User: The target is the bacterial FHA domain-containing protein FhaB.

Target sequence: MRAAFLFNKVTNERHPLNQSVSKIGRDQTNNIAIAADHYVSRHHAWVLQMQGAYWVEDLGSTNGTLLNGEILSERRQIAPGDRLTFGKTELIFVVE

Starting minibinder: SIPEFAGILEAIEDNMEPEDPKALLQIAEMLLEMVEGAEPSYDAEGKRQIKRLKKRIRKAMKKLRRMVRALEDAAGGNDYQ

Backbone model:
């Protein structure tokens, strides 16, 4: 069984990526709710799963989304080990 | 695959009150492109499902485009230079 998740090294939280769309944002309606980070938009970004590939798209967030320190200007495919930053929160994409 | 396309479409349809409809519209446009690209590889039953998905995607896109125009109209009391 292959498991993909976003990992928070600071909190040791694991956020599974087990749906076609994993919603990320401050609001509790997100699959990955980063409620404590006020620099995260209510509806910040999505991770899309298609045919074994994972893609990140920023939803017009106030502070943007970083992929390995670089601001996203368009949707990007992500690979294991990539760092995603939403507000002040960094999550690492992991596939086991 | 059709289940993956449907999952993304459901997420779009469930979030049709977006703060930034332009971003959601871009996701819908990507989905339509992927669905259209995949269609030739499906049999007749799959193509019928694809046709139904495309219809739903276009409906969502039409609504999102109206929202984008409405926001631009509300914000753009000044025309571009």
């Amino acid at each position: 069984m292959r498991a993909a998740f976003l990992f928070n090294k600071v909190t040791n939280e694991r956020h599974p990526l087990n749906q076609s769309v994993s919603k990320i944002g401050r609001d509790q309606t997100n699959n990955i709710a980063i409620a404590a980070d006020h620099y995260v938009s209510r509806h910040h970004a999505w991770v899309l799963q298609m045919q074994g590939a994972y893609w990140v798209e920023d939803l017009g967030s106030t502070n943007g989304t970083l992929l390995n320190g670089e601001i996203l200007s368009e949707r990007r495919q992500i690979a294991p080990g990539d760092r995603l930053t939403f507000g002040k929160t960094e999550l690492i994409f992991v596939v086991e | 695959s059709i289940p993956e396309f449907a999952g993304i479409l459901e997420a779009i349809e469930d979030n049709m009150e977006p703060e930034d409809p332009k971003a959601l519209l871009q996701i819908a446009e990507m989905l339509l492109e992927m669905v259209e690209g995949a269609e030739p590889s499906y049999d007749a039953e799959g193509k019928r499902q694809i046709k139904r998905l495309k219809k739903r995607i276009r409906k969502a896109m039409k609504k999102l485009r109206r929202m984008v125009r409405a926001l631009e109209d509300a914000a753009g009391g000044n025309d571009y230079q």

Reply: All structures and binding outcomes discussed here are computed rather than measured.

User: The first mutant has E19->V in a binder loop and Q49->I in helix 3. The starting design has no reliable pose, so the old contacts are unknown. How is the favourability of binding affected?

Reply: It is predicted to go down. This mutant cannot be placed reliably either, so contacts offer no explanation. The starting design remains the template, meaning the best design so far, on which each mutant is built.

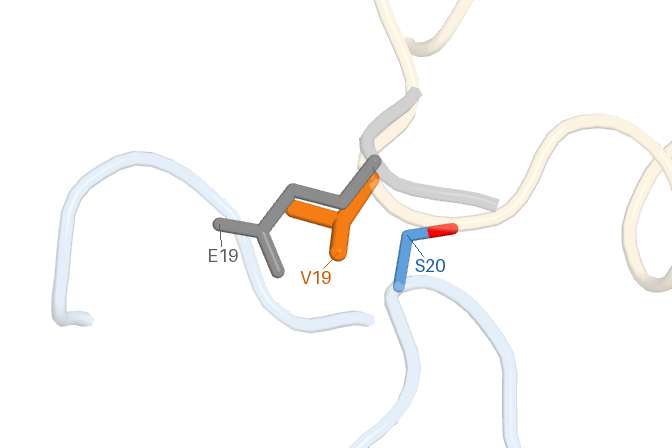
E19->V near target S20, with the old binder laid onto the new pose, the old side chain gray, the new one orange and target residues blue. Here and below, any dashes link polar atoms that lie close in one sampled model; the description keeps to bonds found in a majority of the models.

User: Take S1->T at the binder's N-terminus with E4->M in helix 1, again without known contacts. Where does this mutant land relative to the template?

Reply: Below it in predicted binding. The pose is still uncertain, and the effects of the two replacements cannot be separated.

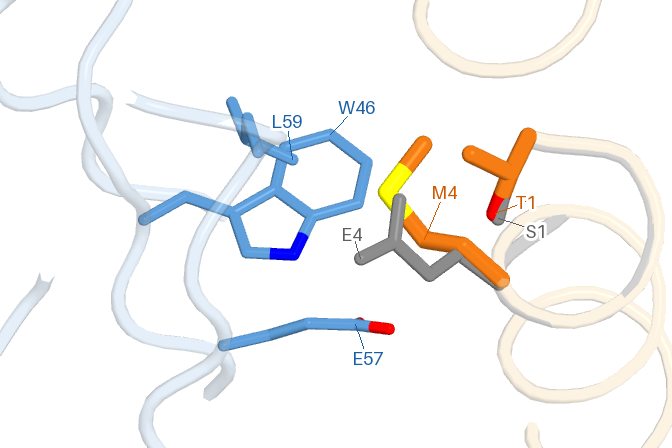
E4->M and S1->T with target W46, E57 and L59, the old binder laid onto the new pose.

User: Binder M30, in helix 2, also has no assignable contacts. Does M30->F cost us anything in binding?

Reply: No, it brings a large predicted gain, and this mutant becomes the template. The binder now takes a well-defined pose, with F30 against target L48, M50, W55 and R75. A broad, rigid ring probably fills this mostly hydrophobic patch better than flexible methionine.

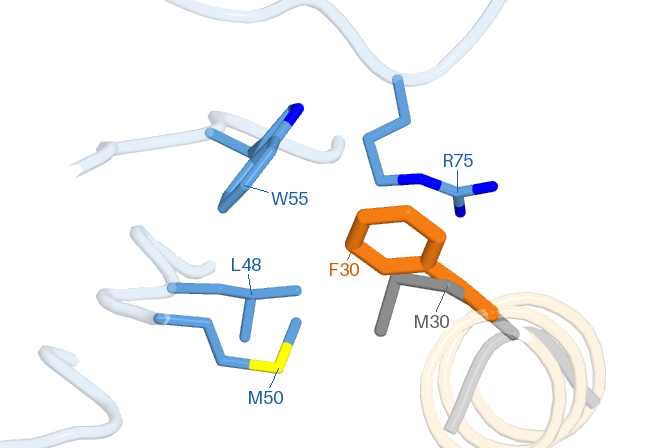
M30->F among target L48, M50, W55 and R75.

User: F30->E puts a carboxylate where that ring meets target L48, M50, W55 and R75. Gain, loss or no change?

Reply: A large predicted loss, with no dependable pose left. Although target R75 could offer a countercharge, burying an acid among the nonpolar side chains is probably too costly.

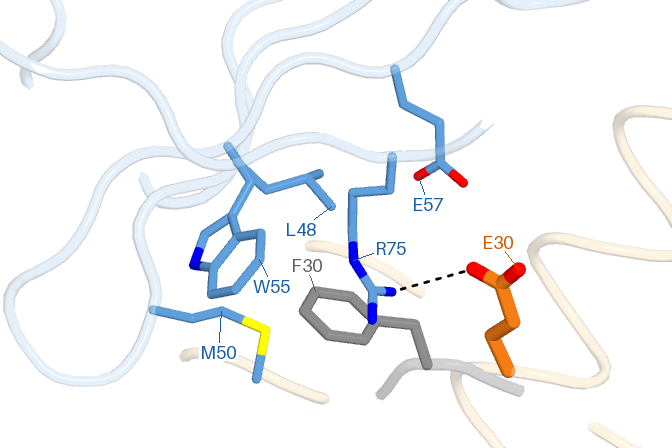
F30->E with target L48, M50, W55, E57 and R75.

User: Binder A11, in helix 1, rests against target V21 and W46. Does the A11->R mutant bind less well than the template?

Reply: Yes, far less well in the prediction. R11 touches the same two residues, so the contacts alone don't explain it. A long, charged side chain may fit poorly in a nonpolar spot that suits a methyl group.

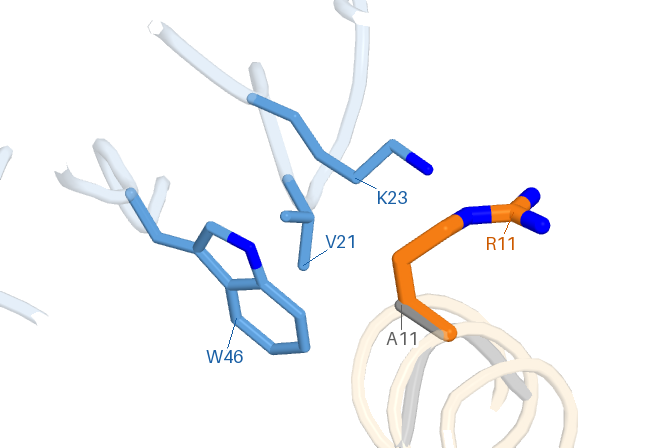
A11->R beside target V21, K23 and W46.

User: Binder E4 lies against target M50 and hydrogen-bonds to the backbone of target Q51, while binder loop residue D20 grazes target L59 and G60. What do E4->R and D20->E together do to the favourability of binding?

Reply: It drops sharply in the prediction, and the pose becomes uncertain. Arginine's side chain cannot accept a hydrogen bond as glutamate's can, which may matter, but neither replacement is tested alone here.

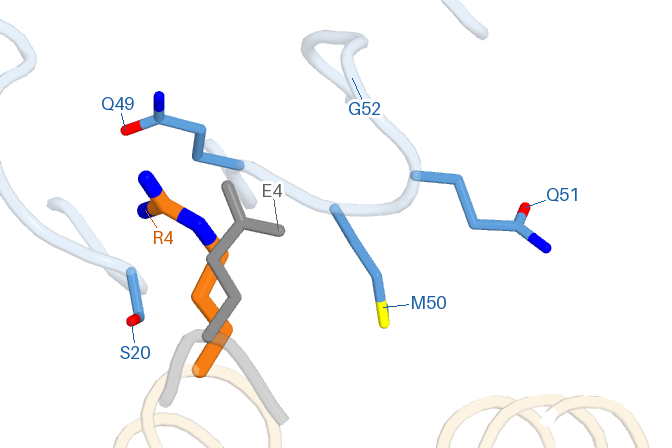
E4->R near target S20, M50 and Q51.

User: E4->M alone changes that same partner of target M50 and Q51. Where does it land against the template?

Reply: Far below it in computed binding, and without a trustworthy pose. Methionine could still offer nonpolar contact, so the result suggests that a polar tip able to bond with the target backbone matters here.

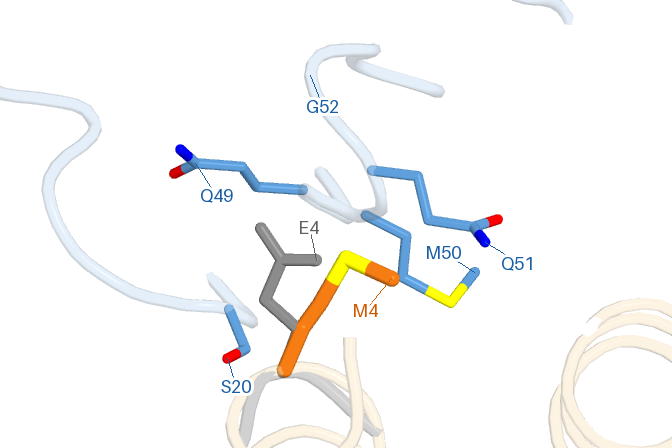
E4->M near target S20, M50 and Q51, the mutant laid onto the template's pose.

User: E4->Q keeps the shape of the side chain that reaches target M50 and Q51, but removes its charge. Does that cost anything?

Reply: Yes, much of the predicted binding is lost. Q4 instead hydrogen-bonds through its backbone to target S20, and binder I27 loses contact with target L48. In this template, the amide seems not to hold helix 1 in the same place.

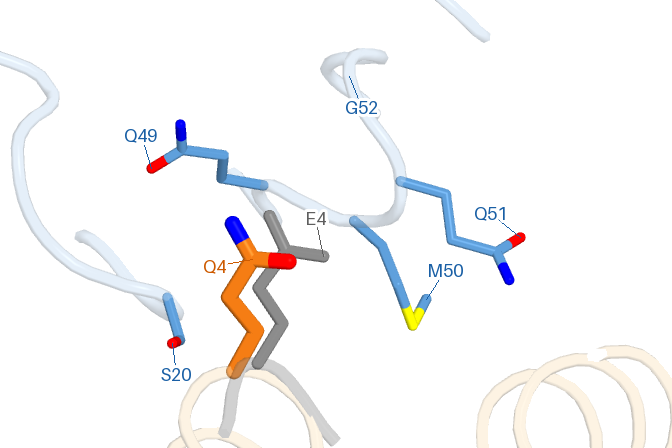
E4->Q near target S20, M50 and Q51.

User: F30->L keeps a hydrophobic residue facing target L48, M50, W55 and R75. Gain, loss or no change?

Reply: A large loss in modelled binding. L30 retains target M50, W55 and R75 but misses L48, and binder I12 leaves target W46. Binder D20 gains contact with target L59 and binder E33 forms a salt bridge with target R75, without making up the difference. The patch apparently needs the ring's reach as well as its hydrophobicity.

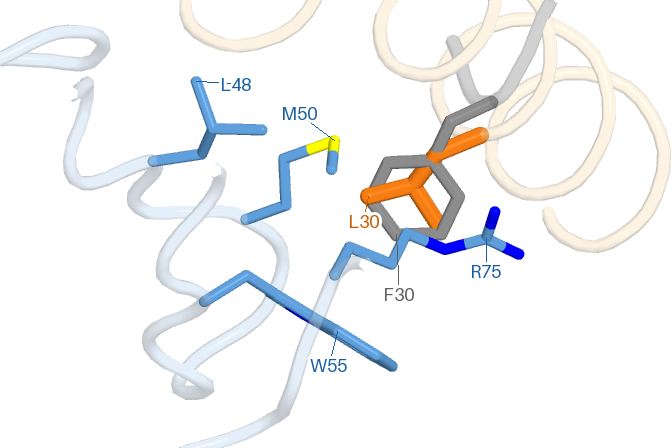
F30->L among target L48, M50, W55 and R75.

User: A11->E puts an acid in place of the methyl group on target V21 and W46. Does this mutant bind less well?

Reply: Yes, it is predicted to bind far less well. The pose shifts, with E11 lying against target S20 and hydrogen-bonding to it and to the backbone of S20 and V21. Binder I8 loses those two residues, and binder I12 loses target W46. Binder E4 and K22 gain contacts with target Q51 and L59 respectively, but binder E19 nears the like charge of target D27. The new hydrogen bonds probably cannot repay the disrupted packing.

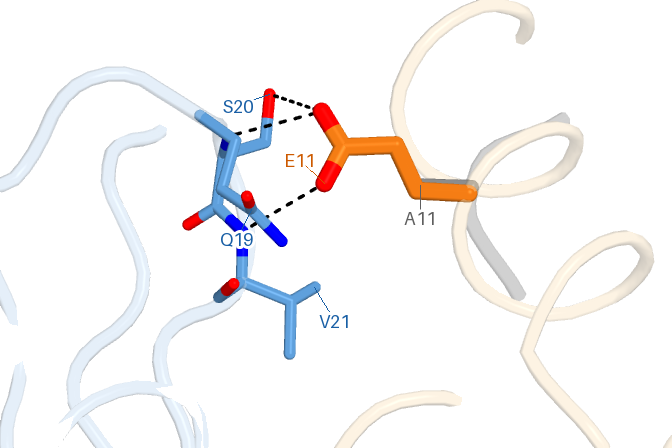
A11->E with target Q19, S20 and V21, the old binder laid onto the new pose.

User: A11->G removes that methyl group, and I27->L reshapes a helix 2 residue touching target W46, L48 and E57. How does the pair affect the favourability of binding?

Reply: It is computed to fall steeply, and no clear pose emerges. Glycine may loosen helix 1, and leucine's different branching may fit poorly, but either could be responsible.

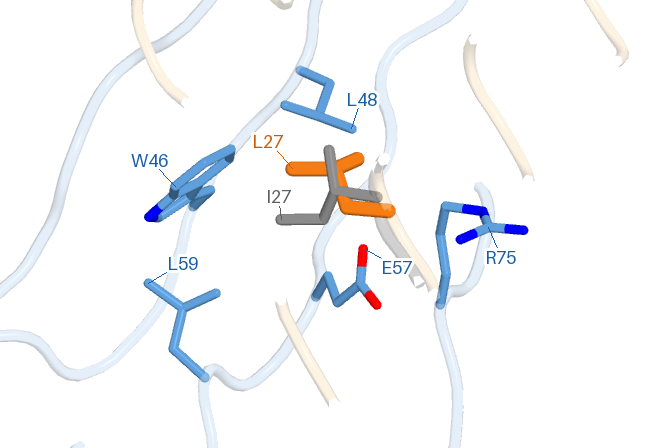
I27->L near target W46, L48 and E57.

User: Binder A23, in helix 2, touches target L59, and binder I27 sits on target W46, L48 and E57. Where does a mutant with A23->H and I27->R land?

Reply: Far below the template in predicted binding, with no reliable placement. Both replacements add bulk and polarity, which may crowd this face of helix 2, though their separate effects are unknown.

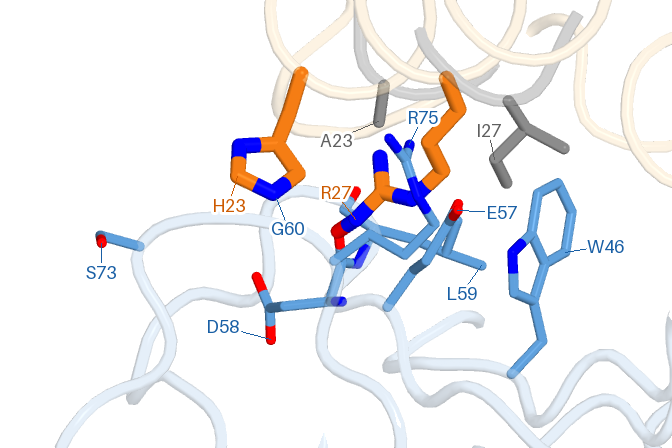
I27->R and A23->H near target W46, E57 and L59.

User: Does A23->V, a smaller enlargement of the residue on target L59, cost us anything?

Reply: Yes, predicted binding is weaker. V23 keeps target L59 and also reaches E57, so lost contacts are not the explanation. Valine may crowd that carboxylate, and it suits a helix less well than alanine.

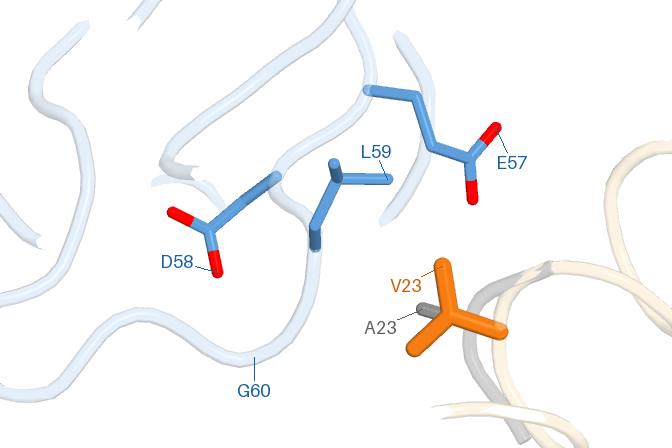
A23->V beside target E57 and L59.

User: D20->K reverses the charge of the binder loop residue that skims target L59 and G60. Gain, loss or no change?

Reply: A predicted gain, so K20 joins F30 in the template. The lysine only brushes target H43 and L59, so direct contacts explain little. A positive charge may be more welcome than a negative one near the target stretch carrying E57 and D58.

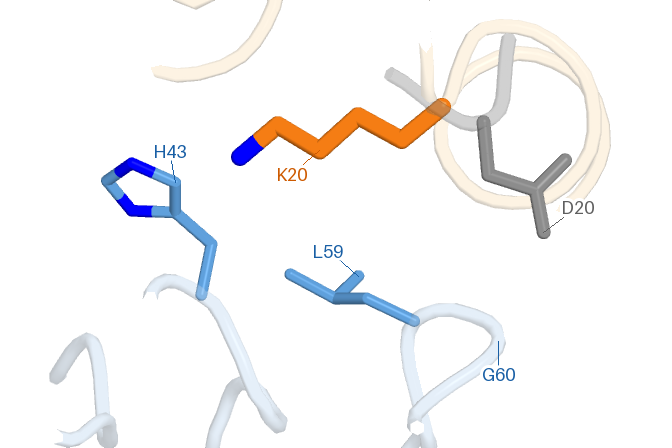
D20->K near target H43, L59 and G60.

User: Binder E19 has no steady target contact, and Q26 in helix 2 only just reaches target E57 and R75. Does a mutant with E19->V and Q26->R bind less well?

Reply: No, it is predicted to bind better, and both replacements enter the template. V19 nestles against target H43 and L59, while R26 forms a salt bridge with target E57 and a hydrogen bond to the backbone of target D58. Binder P18 and K20 settle onto target H43 and G60 respectively, though binder I12 leaves target W46. From this mutant alone, either the loop packing or the charge pair could explain the gain.

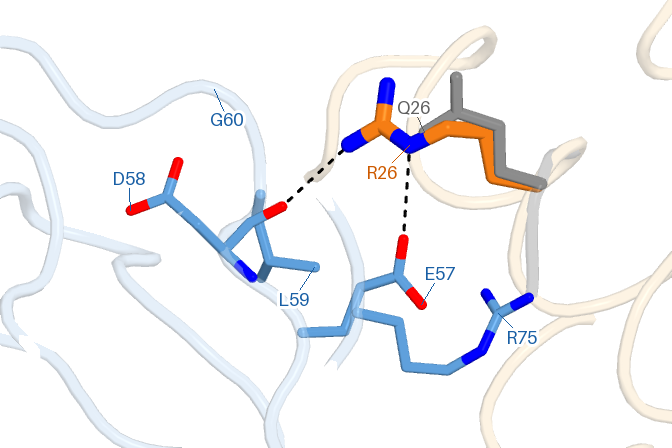
Q26->R near target E57, D58 and R75.

User: R26->Q takes away the arginine bonded to target E57 and D58 while keeping binder V19. How is the favourability of binding affected?

Reply: It is essentially unaffected in the prediction, and the template keeps R26. Q26 again makes only glancing contact with target E57 and R75. The salt bridge therefore seems to add little, perhaps because water competes for both charges, which points to E19->V as the main source of the previous gain.

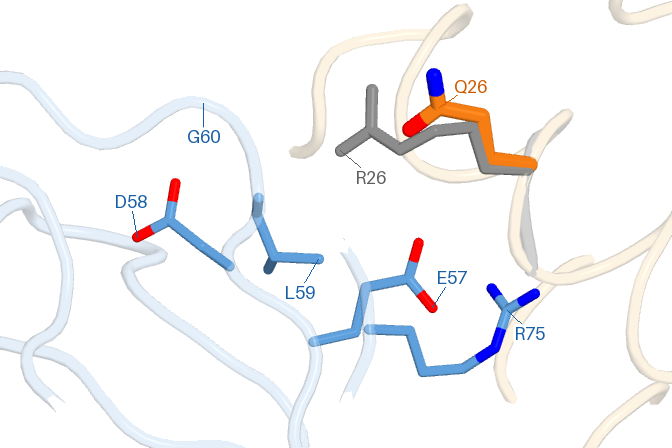
R26->Q near target E57, D58 and R75.

User: Binder E4 now touches target S20 and M50 and bonds to the backbone of Q51, while binder M34 in helix 2 lies on target M50 and W55. Where does E4->Q with M34->Q land?

Reply: About on par in predicted binding, so the template stays. Q4 keeps target M50 and the backbone bond to Q51. Q34 touches target M50, loses W55 and hydrogen-bonds to Q51. Since E4->Q alone is so costly in the earlier template, its effect seems to depend on context: either Q34 or the replacements adopted since may steady the pose.

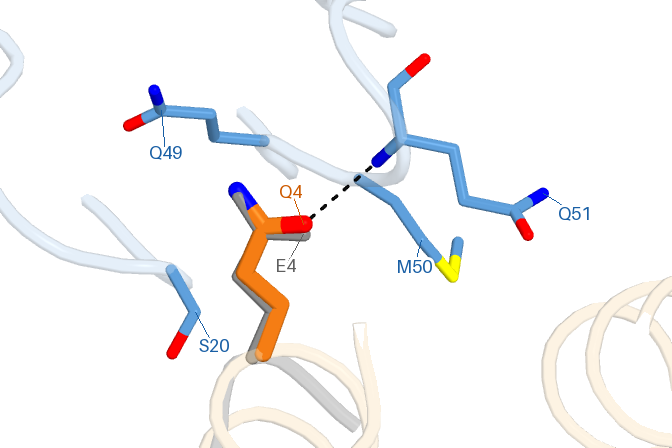
E4->Q with target S20, Q49, M50 and Q51.

User: Which design is best overall?

Reply: The one carrying E19->V, D20->K, Q26->R and M30->F. It is predicted to bind far better than the start, and its interface is modelled with confidence.

Final sequence: SIPEFAGILEAIEDNMEPVKPKALLRIAEFLLEMVEGAEPSYDAEGKRQIKRLKKRIRKAMKKLRRMVRALEDAAGGNDYQ

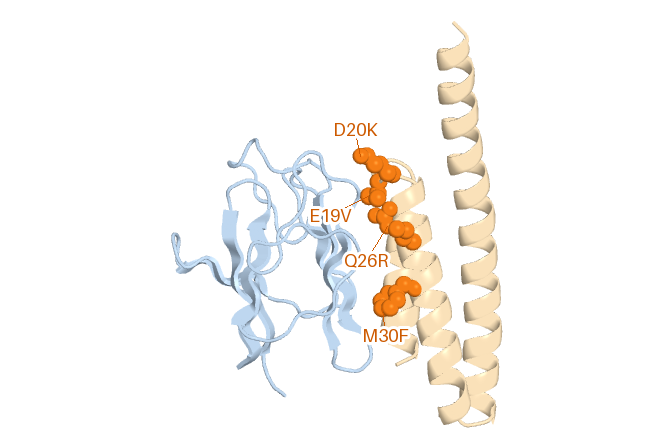
The final complex, with the target pale blue, the binder pale orange and side chains that differ from the start as orange spheres.

User: What does this target want from a binder?

Reply: Above all, the predictions favor an aromatic ring at binder position 30, spanning target L48, M50, W55 and R75. Leucine and glutamate both fall far short of phenylalanine. Around it, binder F5, I8, L24, I27 and M34 cover the largely nonpolar surface formed by target V21, W46, L48, M50 and W55. Keeping I27 is prudent, although it is only varied alongside other replacements.

They also favor alanine at binder positions 11 and 23, facing target V21 and W46 and target L59 respectively. Avoid long, charged residues at 11, and even valine at 23. Binder position 4 appears to need a hydrogen-bond acceptor for the backbone of target Q51, with glutamate the safer choice and glutamine tolerated in only one setting.

In the binder loop, the predictions favor a hydrophobic valine at 19 against target H43 and L59, and lysine at 20, over the original acids. Binder position 26 accepts arginine or glutamine, so fitting the nonpolar surface is expected to matter more than adding a salt bridge beside it.